# Mutating a nanobody against a nuclear transport factor 2 family protein

The target was a nuclear transport factor 2 family protein from Oligoflexus.

Target sequence: MSKTPKEIWEIQHNLVLNFDVDQHAELFAEDGVWEFPRAPQGSKVKLEGRDAIREWVIENAKSSQEAGHRVLGYEEIVIHETSDPSVIVVEFDLHGEVTHTGERFRRSYVQVLRVRDGKIVSLRDYFN

Starting nanobody, numbered sequentially: EVQLVESGGGLVQAGGSLRLSCVASGIDSNLFYMAWYRQPPGNERDWVATIIGSRTDYADSVKGRFTVSRDNAKNTLYLQMNSLEPEDTATYYCWDMWDGIWGQGTLVTVSS

The predicted pose of the binder on its target:
């Protein structure tokens, strides 16, 4: 039985917390797309295909470690089901920490997630 | 919050070079996905270059002349601009994906 979009979202974010970059990339379909629609025109914000997504996940994790950023968890989670059962919209807050100072930070997200056959085929990622 | 401050602009003759810097500050700053844009006088902002992790990409008009790089230890993004042309005259801005913010810009004037 294929996992639902809600289950996939939960798995993805647990993988982020556990730094499981390989399993995180494997959640995406081979032709899956991760994009950031609020980026200015031309910024090359669309990650097309599992291989591009894997590279991004690996390098983003490394960059976060170099900056001293650690994800502590997700709160204020609101999951909206849509008329298309393959699509959900999730609002949530990421809570993080700068590891050398202990200072905390928070970033709010809205994600539009489409899942097919238990894999992410589209993730539209809105944050600030 | 994160702030971006560009520097290194100025007046340069055609054929010359400049290196722009963009220093990021703030407790959640992260230079993973950064871009340079420029706004010629009286025009819209145009995309110049993007750096995503180790990958870089450039607008056709600057490819081969401009190089973007990053020094994570200094929280600084660079744009090396070589073989400058009068058409490169613009205010240059860096942009940070994580915060969705722009710097204040640094003016580059290329005289013929």
């Amino acid at each position: 039985m294929s996992k639902t979009p809600k289950e996939i979202w939960e798995i993805q974010h647990n993988l982020v917390l556990n730094f499981d970059v390989d399993q995180h990339a494997e959640l995406f379909a081979e032709d899956g797309v991760w994009e950031f629609p609020r980026a200015p025109q031309g910024s090359k914000v669309k990650l097309e295909g599992r291989d591009a997504i894997r590279e991004w996940v690996i390098e983003n994790a490394k960059s976060s470690q170099e900056a001293g950023h650690r994800v502590l968890g997700y709160e204020e989670i609101v999951i909206h089901e849509t008329s298309d059962p393959s699509v959900i919209v999730v609002e949530f807050d990421l809570h993080g920490e700068v590891t050398h100072t202990g200072e905390r930070f928070r970033r709010s997200y809205v994600q539009v997630l489409r899942v097919r056959d238990g894999k992410i085929v589209s993730l539209r990622d809105y944050f600030n | 919050e994160v702030q971006l401050v560009e520097s290194g602009g100025g007046l340069v003759q055609a054929g010359g070079s400049l290196r722009l810097s963009c220093v990021a500050s703030g407790i959640d700053s992260n230079l993973f996905y950064m871009a340079w844009y420029r706004q010629p006088p009286g025009n819209e902002r145009d995309w110049v270059a993007t750096i995503i992790g180790s990958r870089t990409d450039y607008a056709d008009s600057v490819k081969g002349r401009f190089t973007v790089s990053r020094d994570n230890a200094k929280n600084t993004l660079y744009l090396q601009m070589n073989s400058l042309e009068p058409e490169d005259t613009a205010t240059y801005y860096c942009w940070d994906m994580w915060d969705g913010i722009w710097g204040q810009g640094t003016l580059v004037t290329v005289s013929s």

All structures and binding effects described here were computational predictions, not measurements.

## Variant 1

Changing the binder's Asp28 to Leu in CDR1, with Met97 to Phe and Asp99 to Glu in CDR3, strengthened the predicted interaction. Leu28 stayed against the target's Phe105 but gave up a salt bridge to target Arg107, while Glu99 maintained its own. Phe97, like the methionine, lay against target Phe36 and Phe127, plausible partners for an aromatic ring. No mutation could be credited alone, and all three were carried forward into the reference, the best design so far.

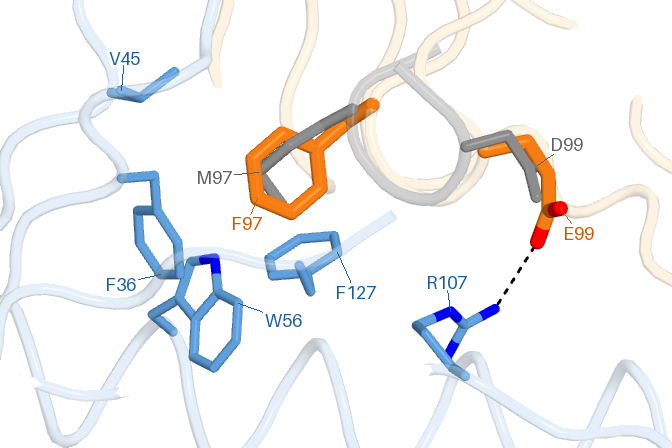
Met97 to Phe and Asp99 to Glu near target Phe36, Arg107 and Phe127, with old side chains gray, new ones orange and target residues blue. Dashes in these pictures mark polar contacts in a single prediction; the text follows the consensus of the predictions, so the two can differ.

## Variant 2

After Leu28 to Ile in CDR1, the binder was predicted to bind as before. Leucine had rested on target Phe105, whereas isoleucine, which branches nearer the backbone, only grazed target His69. That packing therefore seemed dispensable. The reference kept leucine.

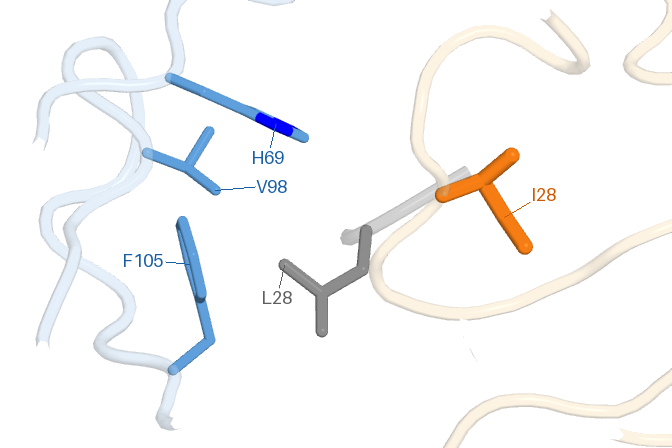
Leu28 to Ile near target His69, Val98 and Phe105.

## Variant 3

When Asn30 to Ser and Tyr33 to Asn in CDR1 were modeled with Trp95 to Phe in CDR3, the complex was destabilized. Ser30 lost the hydrogen bond to target Ser63, and Asn33 traded packing on target Val45 for a hydrogen bond to target Trp56. The smaller ring of Phe95 reached the target's Pro40 but no longer its Ala39. Any of these losses could have mattered, and the variant was dropped.

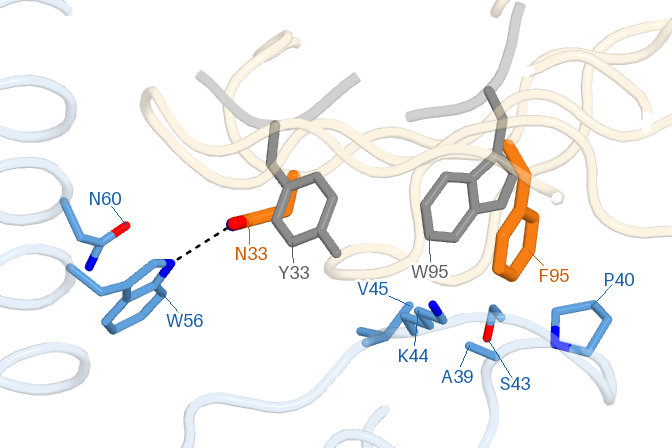
Tyr33 to Asn and Trp95 to Phe near target Ala39, Pro40, Val45 and Trp56.

## Variant 4

With Arg55 to Trp in CDR2, predicted affinity sank below the reference. Arginine had only brushed the target's Leu47 and Glu55, and tryptophan found no lasting partner. A positive charge near that glutamate may have helped even without close contact. Arg55 stayed.

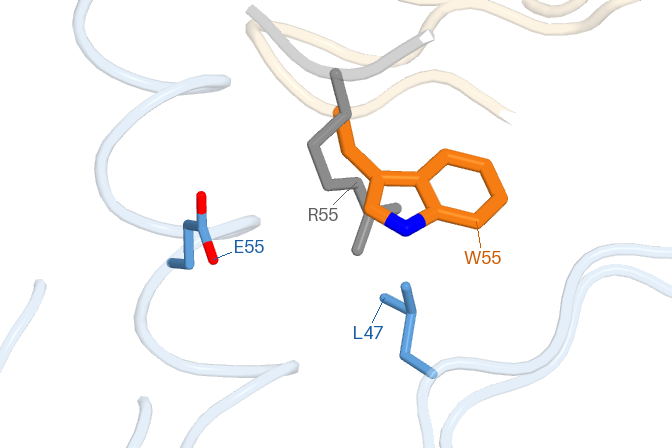
Arg55 to Trp near target Leu47 and Glu55.

## Variant 5

In the variant combining Ile27 to Lys in CDR1 with Trp98 to Asn in CDR3, the computed interaction was weakened. Lys27 gained a salt bridge to target Glu103 but lost contact with target Val98 and His69. Trp98 had packed against target Trp56 and Phe127, an aromatic surface that small, polar asparagine probably could not cover. Neither mutation was kept.

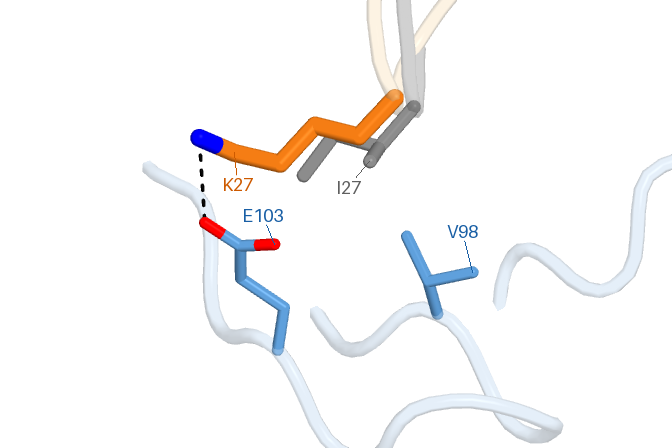
Ile27 to Lys near target Val98 and Glu103.

## Variant 6

After Thr50 to Gln in CDR2, the binder was expected to bind tighter. Threonine had hydrogen-bonded to the backbone of target Ser43. Glutamine bonded to the backbone of target Lys44 and also packed against that residue, suggesting that a longer polar side chain suited this loop. Although the binder's framework Tyr37 lost its hydrogen bonds to the same loop, this variant became the reference.

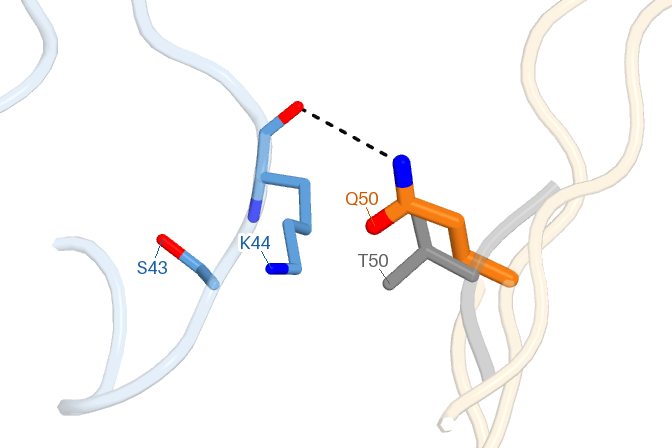
Thr50 to Gln near target Ser43 and Lys44.

## Variant 7

When Phe32 to Leu in CDR1 was modeled, the complex was destabilized. Phenylalanine had lain along a target helix, touching Trp56, Glu59, Asn60 and Ser63. Leucine retained all but Trp56, so the broad, flat ring probably covered the helix better. Phe32 was retained.

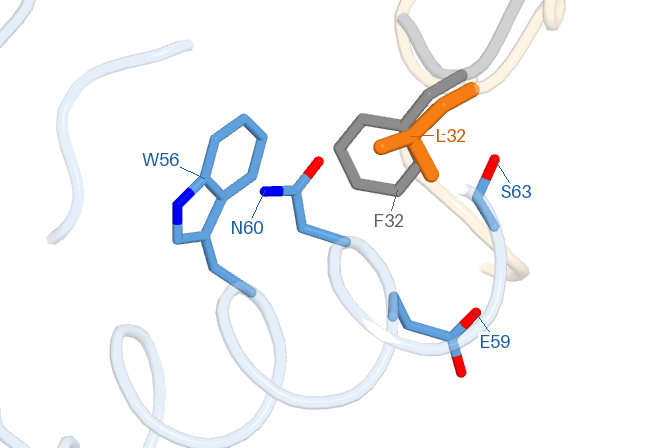
Phe32 to Leu near target Trp56, Glu59, Asn60 and Ser63.

## Variant 8

With Ile52 to Met and Gly53 to His in CDR2, predicted affinity rose above the reference. Position 52 moved its packing from target Trp56 to Val45. Glycine had scarcely reached the target helix, whereas His53 settled against its Glu59 and Ser63, possibly filling empty space. The binder's Phe32 shifted toward target Glu66, and framework Tyr37 regained its hydrogen bonds. Both mutations were carried forward.

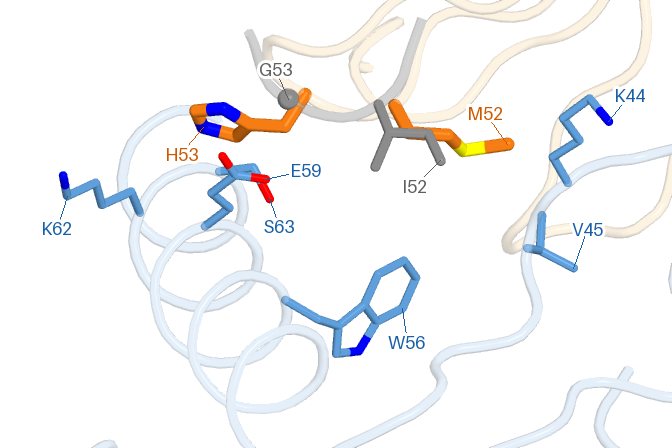
Ile52 to Met and Gly53 to His near target Val45, Trp56, Glu59 and Ser63.

## Variant 9

Combining Phe32 to Ile, Ser54 to Gly and Trp98 to Lys, one in each CDR, greatly weakened the predicted interaction. No reliable binding arrangement emerged, so only the old contacts could be read. Phe32 had lain on the target helix, Ser54 had hydrogen-bonded to target Glu59, and Trp98 had touched target Trp56, Asn60, Arg107 and Phe127. Removing both rings while placing a positive charge near that arginine may have been too disruptive. The reference stood.

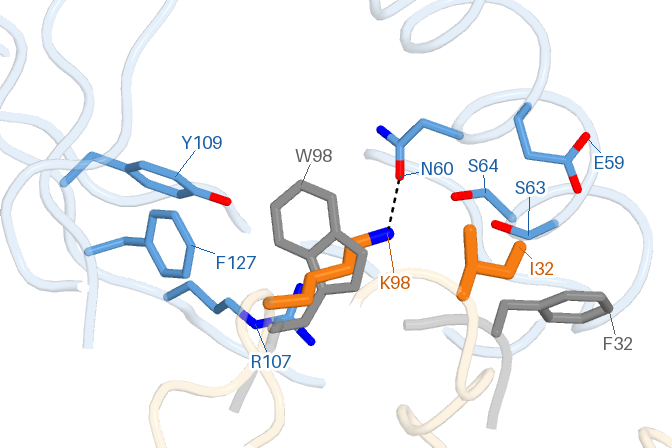
Trp98 to Lys and Phe32 to Ile, with target Asn60, Ser63, Arg107 and Phe127.

## Variant 10

After Arg55 to Gly in CDR2 and Glu99 to Phe in CDR3, the binder was predicted to bind more loosely. In the reference, Arg55 formed a salt bridge with target Glu55, as did Glu99 with target Arg107. Both vanished, and the packing of Phe99 against target Phe105 and Arg107 apparently did not compensate. The charged residues stayed.

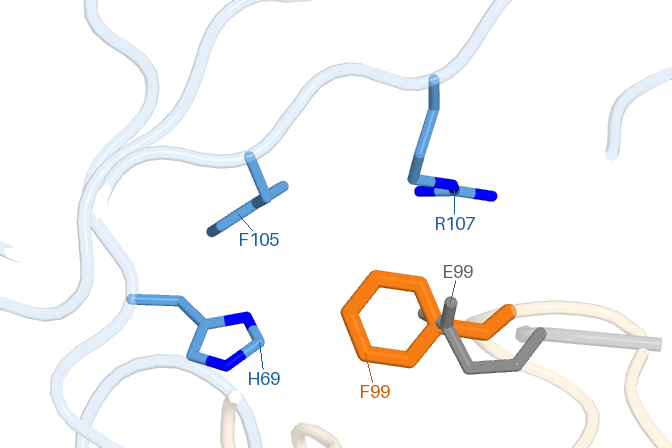
Glu99 to Phe near target His69, Phe105 and Arg107.

## Variant 11

When Leu28 to Lys, Gln50 to Met and Phe97 to Arg were modeled across the three CDRs, the complex was strongly destabilized. Phe97 had nestled among the target's Phe36, Val45, Trp56 and Phe127, a hydrophobic setting probably ill suited to a charge. Arg97 kept only the last of these and hydrogen-bonded to the backbone of target Arg38. Met50 lost the bond to target Lys44, while Lys28 gained a salt bridge to target Glu103. The whole binder also shifted, further obscuring the cause, and the variant was discarded.

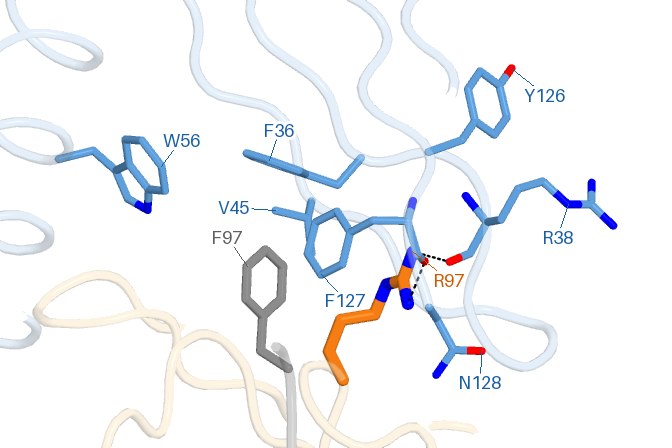
Phe97 to Arg near target Phe36, Arg38, Val45, Trp56 and Phe127.

## Variant 12

With Trp95 to Leu, Trp98 to Phe and Glu99 to Trp in CDR3, predicted affinity fell far below the reference. Leu95 largely let go of target Ala39 and Pro40, and Phe98 held only target Arg107. Trp99 replaced a salt bridge with packing on target Phe105 and Arg107. Added bulk there apparently could not offset smaller side chains nearby, and nothing was kept.

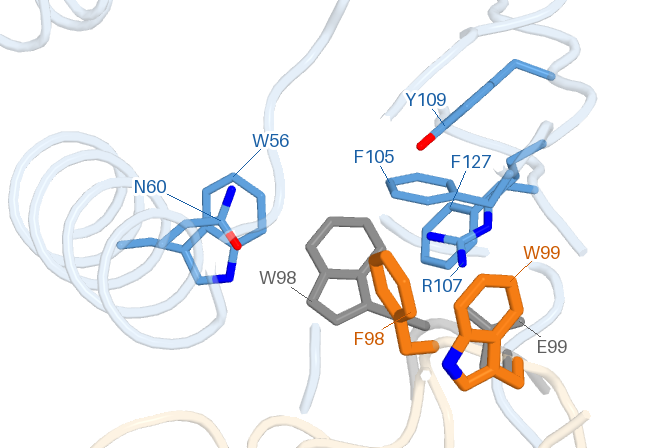
Trp98 to Phe and Glu99 to Trp near target Trp56, Phe105, Arg107 and Phe127.

## Variant 13

In the variant with Leu28 to Arg and Tyr33 to Asn in CDR1 and His53 to Asn in CDR2, the computed interaction was strengthened. Arg28 still lay against target Phe105 and added a backbone hydrogen bond to target His69. Asn53 stayed against target Glu59 and hydrogen-bonded to target Ser63. These bonds may have outweighed the loss of Tyr33's contacts with target Trp56 and Asn60, which Asn33 only skimmed. All three mutations entered the reference.

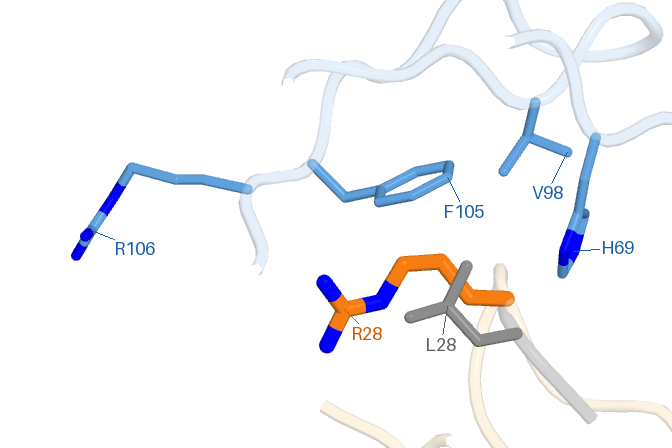
Leu28 to Arg near target His69, Val98 and Phe105.

## Variant 14

After Asn33 to Gly in CDR1, with Asn53 to Ser and Asp57 to Ser in CDR2, the binder was expected to bind much more loosely. Ser53 lost the hydrogen bond to target Ser63. Asn33 and Asp57 had made only marginal contact, so the contacts did not fully explain so large a drop, though glycine may have loosened CDR1. The reference was unchanged.

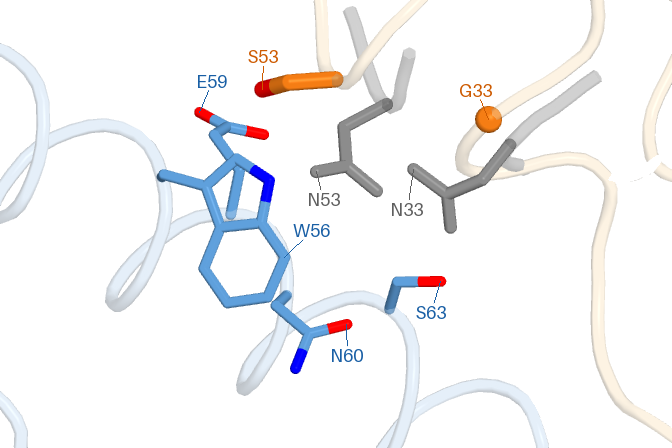
Asn53 to Ser and Asn33 to Gly near target Trp56, Glu59, Asn60 and Ser63.

## Variant 15

When Asn53 to Gly in CDR2 was modeled alone, the complex was destabilized. Removing the side chain cost the hydrogen bond to target Ser63 and most of the contact with target Glu59. This suggested that asparagine helped hold CDR2 against the helix, and it was retained.

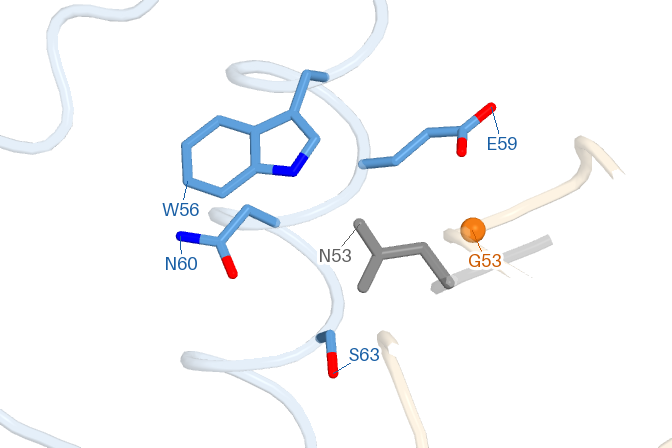
Asn53 to Gly near target Glu59 and Ser63.

## Variant 16

With Ile27 to Leu and Arg28 to Pro in CDR1, predicted affinity stayed level with the reference. Leu27 left target Thr101 and Glu103, while Pro28 lost target Phe105 and the bond to target His69. The binder's Asn30 picked up contact with that histidine, so either it compensated or this edge contributed little. Neither mutation was adopted.

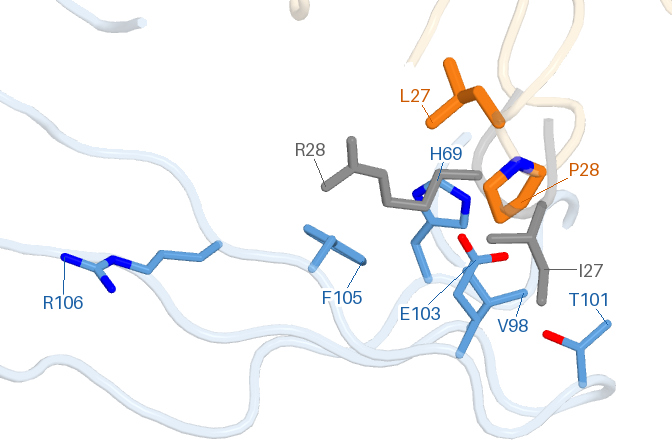
Arg28 to Pro and Ile27 to Leu near target His69, Thr101, Glu103 and Phe105.

## What the predictions favored

Variant 13 was the best design overall, with a confidently modeled interface and far better predicted binding than the start.

Final sequence: EVQLVESGGGLVQAGGSLRLSCVASGIRSNLFNMAWYRQPPGNERDWVAQIMNSRTDYADSVKGRFTVSRDNAKNTLYLQMNSLEPEDTATYYCWDFWEGIWGQGTLVTVSS

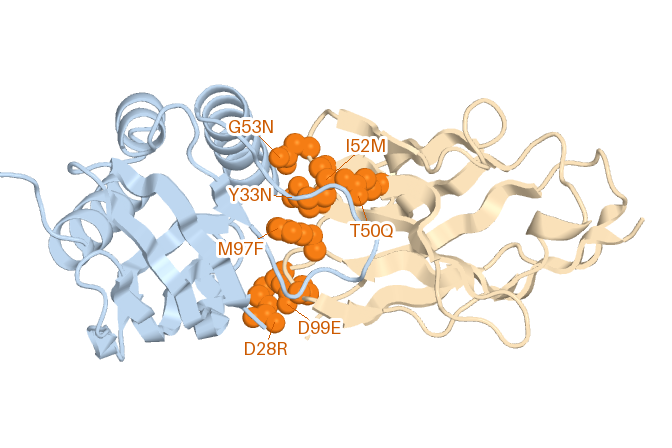
The final complex, with the target pale blue, the binder pale orange and side chains differing from the start as orange spheres.

The predictions favored large aromatics in CDR3: Trp95 on the target's Ala39 and Pro40, Phe97 in its hydrophobic patch, and Trp98 across its Trp56, Arg107 and Phe127. Every variant that shrank or charged these residues fared worse, although each carried other mutations too.

Single mutations gave firmer support for an aromatic Phe32 and a hydrogen-bonding Asn53 on the target helix, a long polar Gln50 at target Lys44, and a positive Arg55 near target Glu55. The best design also paired acidic Glu99 with target Arg107 and Ser54 with target Glu59, while framework Tyr37, Trp47 and Trp102 held the target loop from Pro40 to Lys44.

Binder positions 27 and 28 appeared more tolerant. The changes to avoid, by these predictions, were shrinking the interface aromatics at 32, 95 and 98, pushing charge into the hydrophobic patch, breaking the salt bridges at 55 and 99, and trimming CDR2's contacting side chains to glycine.